The surface this binder covers is a stretch of β-strands and neighbouring loops on glycosyl hydrolase ecdE, from stony corals (Scleractinia). Lysines and arginines are plentiful here, mixed with valines, an isoleucine and a histidine.

The target sequence is: MGRGRGDVGTLMFIAEVEETCKFDFEAGIYDWEKTGSAFNNQPTYGDNPTARNRGQHANQQGRWWIGGAEDRPSISVTAGKMQGDAPKGTLTSPYFRIIGGHISFLIGGGCDIKTVRAELIIGNKVVRHATGECNETMKRKAWNVHGYVGRRARVKLVDFSSAGWGHINFDDLKGDISCS

The starting design, a 64-residue minibinder, is: QKKKKYSAEEKARLSKQQDAFIDSLAAETSSGEDGDDGDGKRINYRKLTDEHLAQLQFFEDALQ

Co-folded model of the target and the binder:
């Protein structure tokens, strides 16, 4: 059963419309699952690296993003306040269904995929992964997921490092995905 | 610096090679205790070699 224009008392065989969704953190992370402490102060507000004169701007979409070394969970906190690289943990999205061939997101931060990464999980299997480039500036990366159309999936951010660059920056997960 | 561009046909082939490689890494590096005891094997990232990482990076770069 779907909803669309022409929803009148006649025959309703309008194909179910699958609305795409995105995870841009502009409304928080309350529906994401956390472990450890790395994501306790997320999402973070604003371009905090620039506020510290870092020279590596965040490049976030909108105002709120996942900045794993940042500690600005509200606008009233001093811009640029850091939690650093020591905290570890994971942050896992709600389920979504893959409805086409591409998923994209902004990612930055650490660059050691063994300890910091974004994972695409289908069932209990990691089918794609990505990490940053040891730069605070997030860049858009994409996954080709044509082979997984129809599957339910989650994205899991992993931070298992307390070393330098032991954090992940992440934002604006979107593409051929449906939350309905 | 500048990355090679692949045609759509080449990217389709590379994407299938990526799927197979990730499956092989999961089989090669997993142990019975690596994460969930669920439906499939998972990559044990701690066991990835430099050669594994270079191949993963190649796919990542090629399929952007």
């Amino acid at each position: 059963m779907g909803r669309g224009r022409g929803d009148v008392g006649t025959l309703m065989f309008i194909a179910e419309v699958e609305e795409t969704c995105k995870f841009d953190f502009e409304a928080g992370i309350y529906d994401w699952e956390k472990t450890g402490s790395a994501f306790n102060n997320q999402p973070t507000y604003g371009d905090n690296p620039t506020a510290r004169n870092r020279g590596q701007h965040a490049n976030q979409q909108g105002r709120w993003w996942i900045g794993g070394a940042e500690d600005r969970p509200s606008i009233s906190v001093t811009a640029g306040k850091m939690q650093g690289d020591a905290p570890k943990g994971t942050l896992t999205s709600p389920y979504f269904r893959i409805i086409g061939g591409h998923i994209s997101f902004l990612i930055g931060g650490g660059c050691d995929i063994k300890t910091v990464r974004a994972e695409l999980i289908i069932g209990n299997k990691v089918v794609r992964h990505a990490t940053g480039e040891c730069n605070e500036t997030m860049k858009r990366k994409a996954w080709n997921v044509h082979g997984y159309v129809g599957r339910r999936a989650r994205v899991k951010l992993v931070d298992f490092s307390s070393a330098g660059w032991g954090h992940i920056n992440f934002d604006d997960l979107k593409g051929d995905i449906s939350c309905s | 610096q500048k990355k090679k561009k692949y045609s759509a046909e080449e990217k389709a082939r590379l994407s299938k090679q990526q799927d197979a490689f990730i499956d092989s890494l999961a089989a090669e590096t997993s142990s019975g205790e690596d994460g969930d005891d669920g439906d499939g094997k998972r990559i044990n990232y701690r066991k990835l070699t430099d050669e594994h990482l270079a191949q993963l990076q190649f796919f990542e770069d090629a399929l952007q």

All structures and outcomes here are computed rather than measured, and real binding may differ.

At the start, the binder's first helix sets S15 against target N144, Q18 and D19 against target R128, and D23 against target K125. Binder Y45, in a loop, and L56, in the second helix, both meet target H129. Throughout, residues numbered above 100 belong to the target and the rest to the binder. Each trial is made from, and compared with, the baseline: the best design so far.

Does the S15A, I22L variant show higher predicted affinity than the starting design?

Result: Yes, higher. In the first helix, I22 only grazes target V126, V127 and R128, whereas L22 settles against V127. A15 gives up the serine's hydrogen bond to target N144. A better hydrophobic fit may outweigh that loss, though the two effects cannot be separated. Both substitutions enter the baseline.

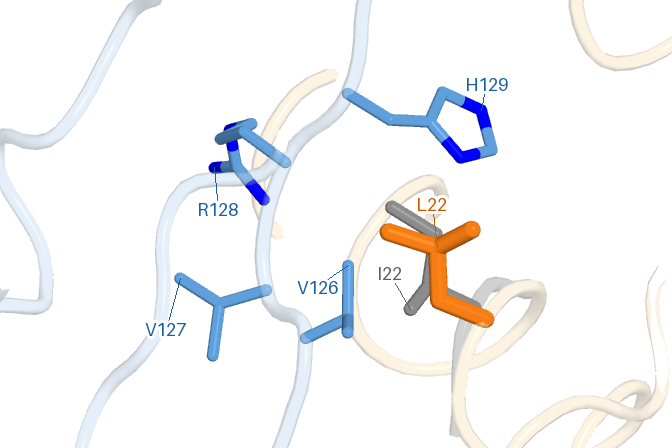
I22L beside target V126, V127, R128 and H129, with the old side chain in gray, the new one in orange and target residues in blue. The close-ups each come from a single predicted structure, whose polar contacts are dashed; the text counts only contacts that most of the models share.

Is K11A, R46M, L56Q predicted to be better, worse or a tie?

Result: Far worse, and the baseline stays. The variant cannot be placed reliably on the target. K11 and R46 make only glancing contacts in the baseline, but L56 rests on target H129, so turning that leucine polar is a plausible cause.

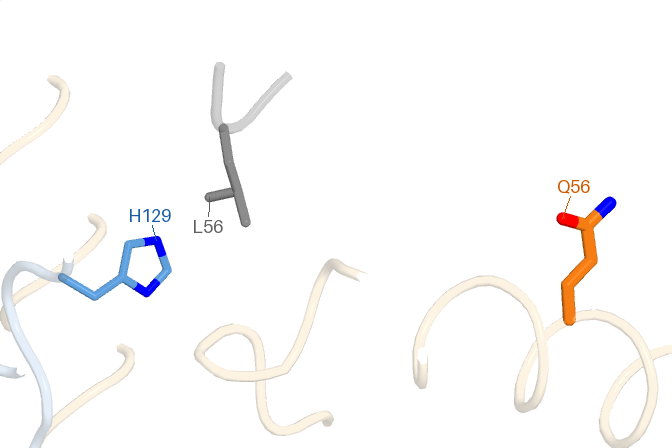
L56Q, overlaid on the baseline pose, beside target H129.

Might Y45R, E60M be expected to bind more poorly?

Result: Yes, much poorer binding is expected, and no dependable pose emerges. Baseline Y45 lies against target I113, K114, R117 and H129 and hydrogen bonds to the histidine, while E60, in the second helix, forms a salt bridge with target K141. Adding a positive charge and removing a negative one probably suits this basic surface badly. Neither substitution is kept.

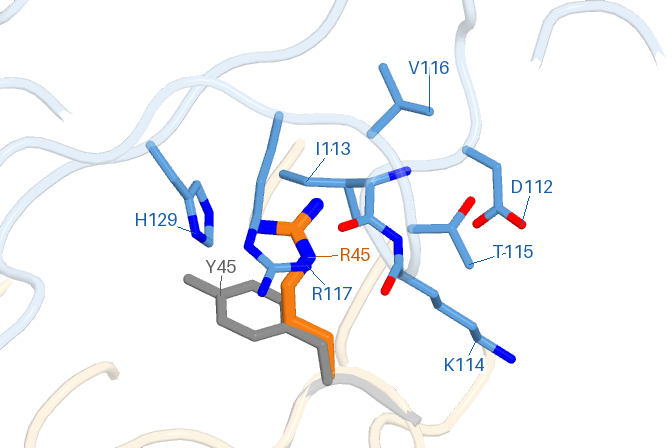
Y45R, overlaid on the baseline pose, among target I113, K114, R117 and H129.

Does A15G, D39V enhance predicted affinity over the baseline?

Result: No, it is greatly diminished, and both are dropped. Position 15 loses its faint touch on target N144, and loop position 39 now skims only target G123 and N124. Such small contact changes do not explain the outcome. Glycine may destabilize the helix, or the aspartate's charge may matter near target K125 and R151.

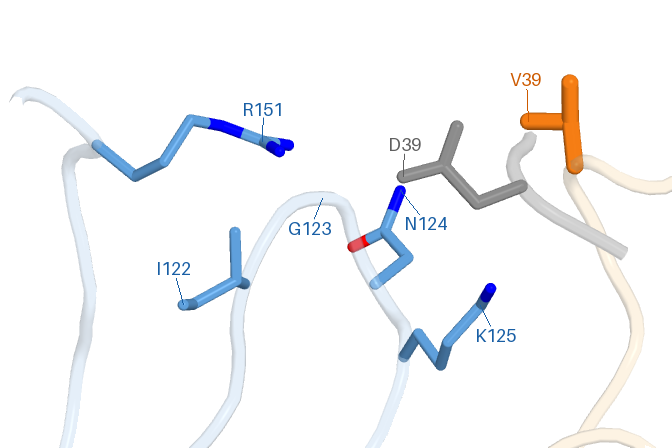
D39V near target G123, N124, K125 and R151.

Better, worse or a tie: what is the prediction for Q18K, L22F, R46M?

Result: Worse by a wide margin, so the baseline stands. The variant's position on the target is uncertain. Q18 hydrogen bonds to target R128, which a lysine could repel, and phenylalanine may be too bulky for the place L22 occupies on target V127. Methionine also replaces an arginine that just reaches target K114.

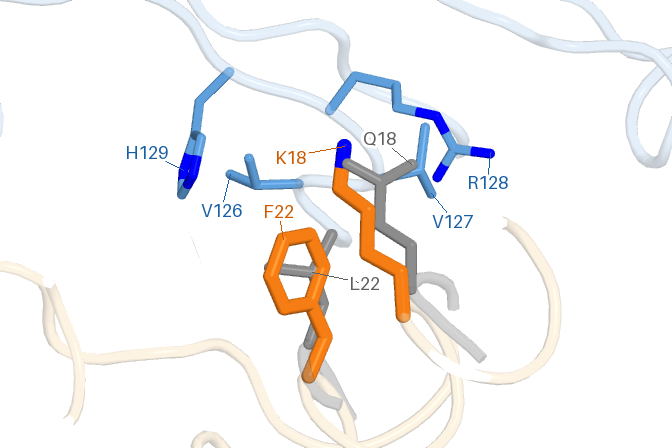
L22F and Q18K, overlaid on the baseline pose, beside target V126, V127, R128 and H129.

Should we expect D23E, L48D to bind more poorly?

Result: Yes, far weaker binding is predicted, without a clear bound arrangement. In the baseline, D23 forms a salt bridge with target K125, and the backbone of loop residue L48 hydrogen bonds to target K114. Glutamate preserves the charge at 23, while aspartate at 48 is a more drastic change that may reshape the loop. Neither is carried forward.

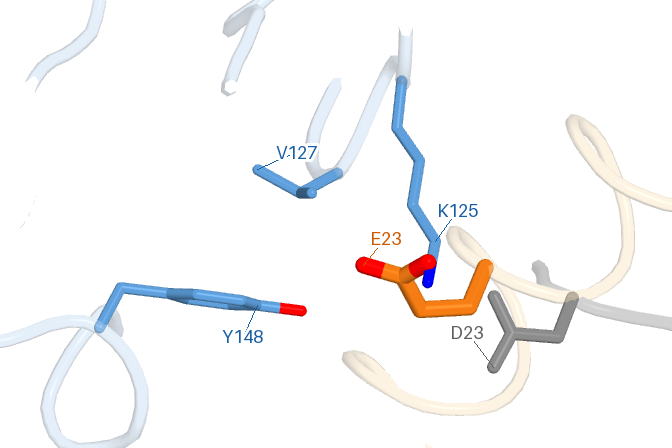
D23E, overlaid on the baseline pose, with target K125, V127 and Y148.

Does D19N, Q64N show enhanced affinity in the prediction?

Result: No, sharply diminished, and the pair is set aside. N19 still leans on target Y148, but the salt bridge to target R128 becomes a hydrogen bond. At the binder's C-terminus, the shorter N64 keeps its hydrogen bond to the backbone of target A142 but no longer rests on K141. The lost charge, the lost reach or both could be responsible.

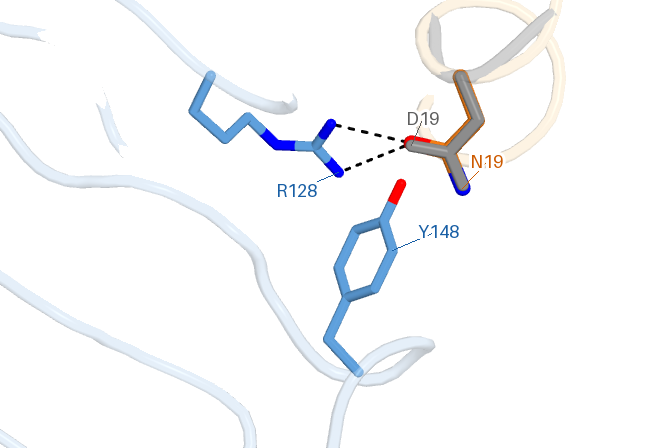
D19N with target R128 and Y148.

Which label fits the prediction for Q18L, L53V: better, worse or tie?

Result: Better. L18 gives up the hydrogen bond to target R128 but still lies against it, and an arginine's long hydrocarbon stem can make a good partner for leucine. In the second helix, V53 nestles against target I113, which L53 only brushes.

Other contacts shift too. L48 trades its backbone hydrogen bond to target K114 for packing, L56 meets target I113, and E60 meets target A130. Meanwhile D19 eases off target Y148 and Y45 off target I113. The gain may come from this broader resettling, and both substitutions join the baseline.

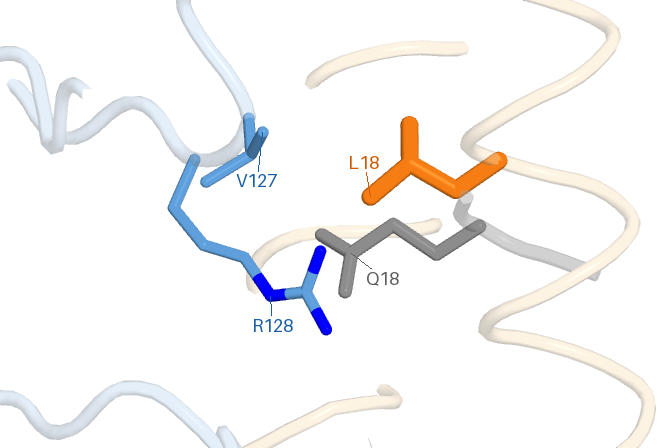
Q18L beside target V127 and R128.

Might L22N, L48D, V53I be expected to weaken binding?

Result: Yes, a large loss is expected, and no trustworthy complex forms in the prediction. The replaced side chains sit against target V127, K114 and I113, respectively. Making the two leucines polar probably removes useful hydrophobic contact, while the milder change at 53 cannot be judged separately. The baseline is unchanged.

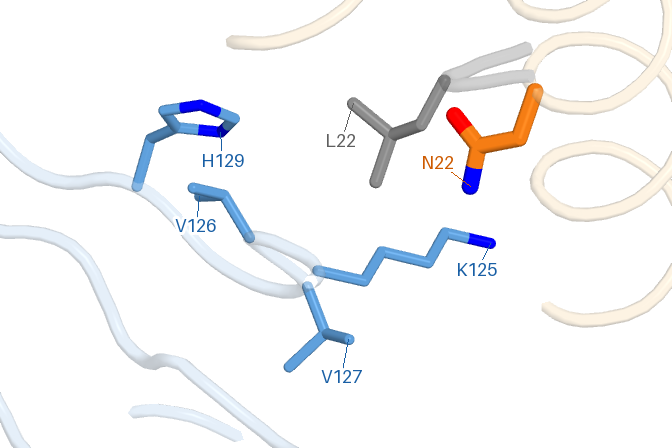
L22N, overlaid on the baseline pose, near target K125, V126, V127 and H129.

Does Y45I, E60H, L63T raise the computed affinity?

Result: No, it falls steeply, and none is kept. With the new pose unresolved, only the old contacts offer clues. Isoleucine lacks the tyrosine's ring and its means of hydrogen bonding to target H129, and histidine cannot replace the salt bridge from E60 to target K141. L63 bonds to target N144 backbone to backbone, so the role of its side chain is less clear.

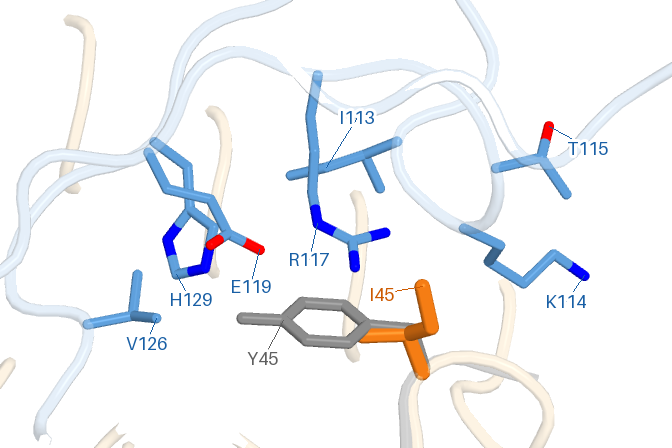
Y45I, overlaid on the baseline pose, among target K114, R117, E119 and H129.

Does K16A, V53L, E60D come out better, worse or tied in the prediction?

Result: Much worse, with no reliable placement, so the baseline holds. K16, in the first helix, has no lasting contact with the target. V53L restores the leucine that earlier only brushes target I113, and E60D keeps the charge but may be too short to reach target K141. Any of these could contribute.

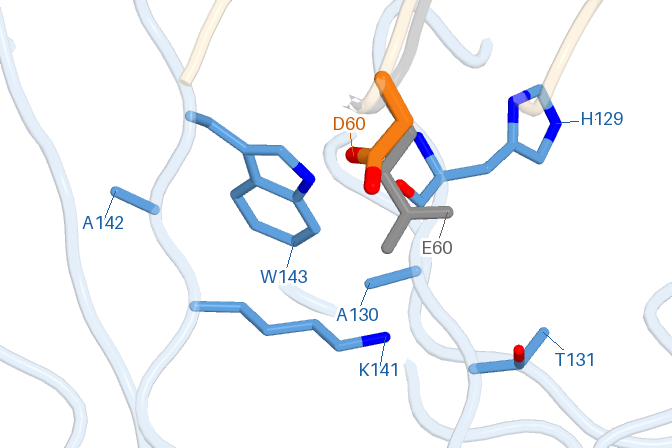
E60D, overlaid on the baseline pose, near target H129, A130 and K141.

Is poorer binding expected from L22F, D23Q, Y45T?

Result: Yes, far poorer binding is expected, and the variant finds no definite seat. It enlarges the residue on target V127, neutralizes the partner of target K125, and removes the ring that spans target K114, R117 and H129. With all of these disturbed together, no single substitution can be blamed. All are discarded.

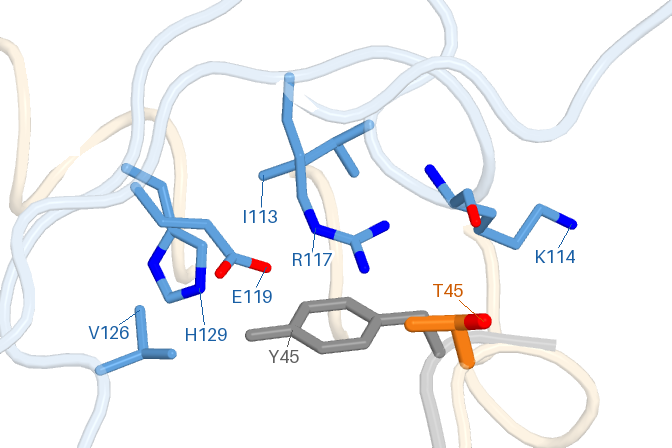
Y45T, overlaid on the baseline pose, with target K114, R117 and H129.

Does Y45K, L63G improve on the baseline's predicted affinity?

Result: No, it is much diminished, and neither substitution is retained. The bound geometry is uncertain, but lysine would bring positive charge close to target K114 and R117, much as arginine would. Glycine at 63 can still make a backbone hydrogen bond to target N144, though its flexibility may loosen the binder's tail.

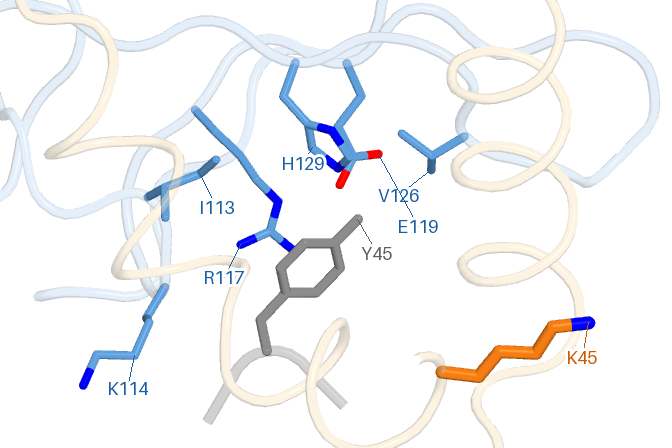
Y45K, overlaid on the baseline pose, beside target I113, K114, R117 and H129.

How should the prediction for K11L, E51A, H52Q be tagged: better, worse or tie?

Result: Better, and all three enter the baseline. Their own contacts do not explain why. L11, in the first helix, grazes target N144 just as the lysine does, and positions 51 and 52, in the second helix, have no steady target contact before or after.

The effect may be indirect. L22 and L56 now both press on target H129, and D19 gains a backbone hydrogen bond to target K125. In exchange, L56 leaves target I113, and E60 loses its packing with target A130 and its salt bridge to K141.

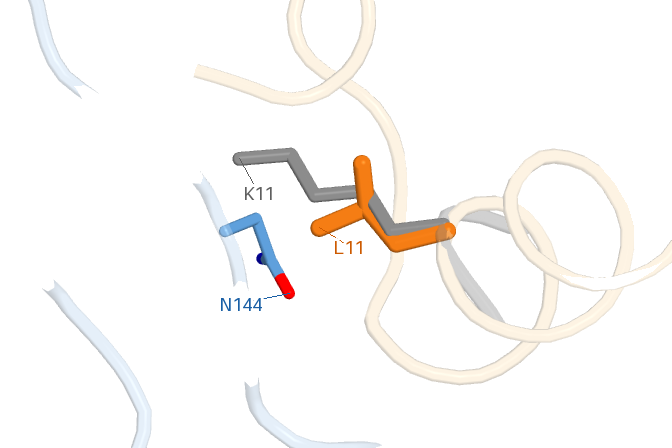
K11L near target N144.

Might D23Y, L48Y be expected to bind less well?

Result: Yes, the predicted loss is large, and the baseline remains. No convincing pose appears. Tyrosine at 23 cannot form the salt bridge to target K125, and at 48 its ring may be too large for the spot where leucine meets target K114.

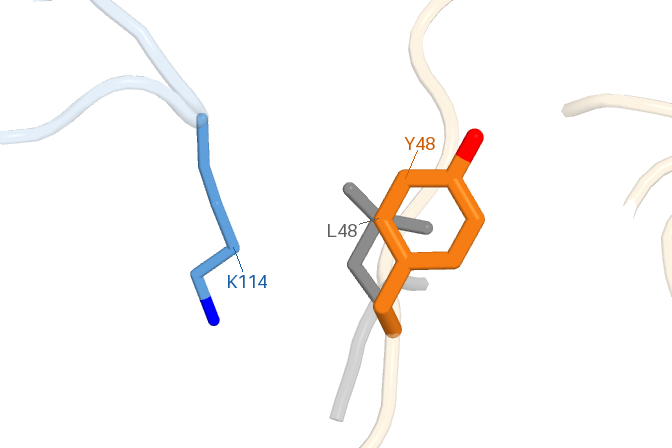
L48Y, overlaid on the baseline pose, beside target K114.

Does D23E, E60T show enhanced predicted affinity over the baseline?

Result: No, comparable, so the baseline is kept. E23 preserves the salt bridge to target K125, which suggests that L48D is the more harmful partner in the earlier D23E, L48D variant. Baseline E60 by now lies against target R128 and H129 and hydrogen bonds to the histidine's side chain and backbone, whereas T60 only skims H129 and A130. D19 also loses its backbone hydrogen bond to target K125, but L56 regains target I113, which may offset these losses.

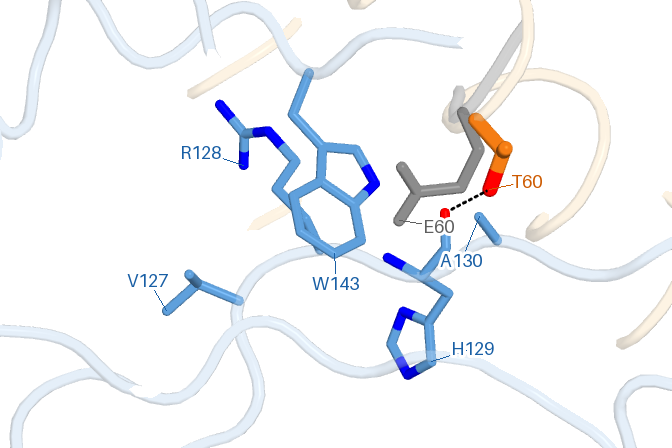
E60T near target R128, H129, A130 and W143.

The best design overall carries K11L, S15A, Q18L, I22L, E51A, H52Q and L53V. It is predicted to bind far better than the starting design, and its interface is modelled with confidence.

Its sequence is: QKKKKYSAEELARLAKQLDAFLDSLAAETSSGEDGDDGDGKRINYRKLTDAQVAQLQFFEDALQ

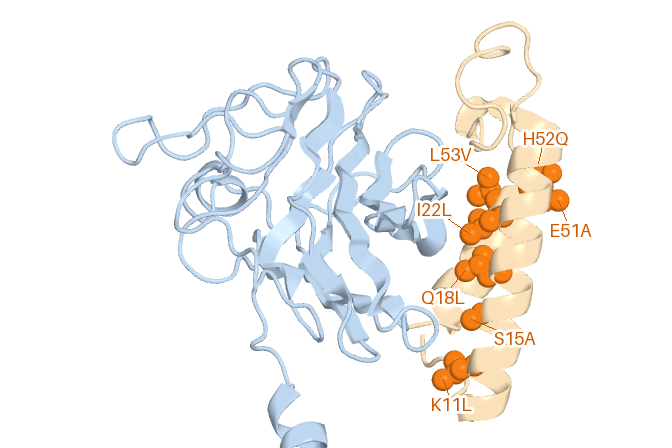
The whole final complex, with the target in pale blue, the binder in pale orange and side chains that differ from the start as orange spheres.

For this target, the predictions favor medium-sized aliphatic side chains along much of the interface. L18 lies on target R128, L22 on K125, V127 and H129, L48 on K114, V53 on I113 and K114, and L56 on H129. They also favor tyrosine at 45, with its ring against target K114, R117 and H129 and a hydrogen bond to the histidine. Every variant that replaces it fares far worse, although each carries other substitutions too.

Acidic residues appear to suit the first helix, where D19 and D23 both end up in salt bridges with target K125, and glutamate seems acceptable at 23. E60 hydrogen bonds to target H129, but the tie with threonine suggests that its charge is not essential in the final design. At the tail, L63 pairs its backbone with target N144 and Q64 rests on target A142.

The predictions disfavor variants that put positive charge at 18 or 45, neutralize 19 or 23, place polar or aromatic side chains at 22 or 48, or introduce glycine at 15 or 63. These lessons are inferred from combined substitutions, but together they point to snug hydrophobic contacts around a tyrosine, with negative charges facing the target's basic side chains.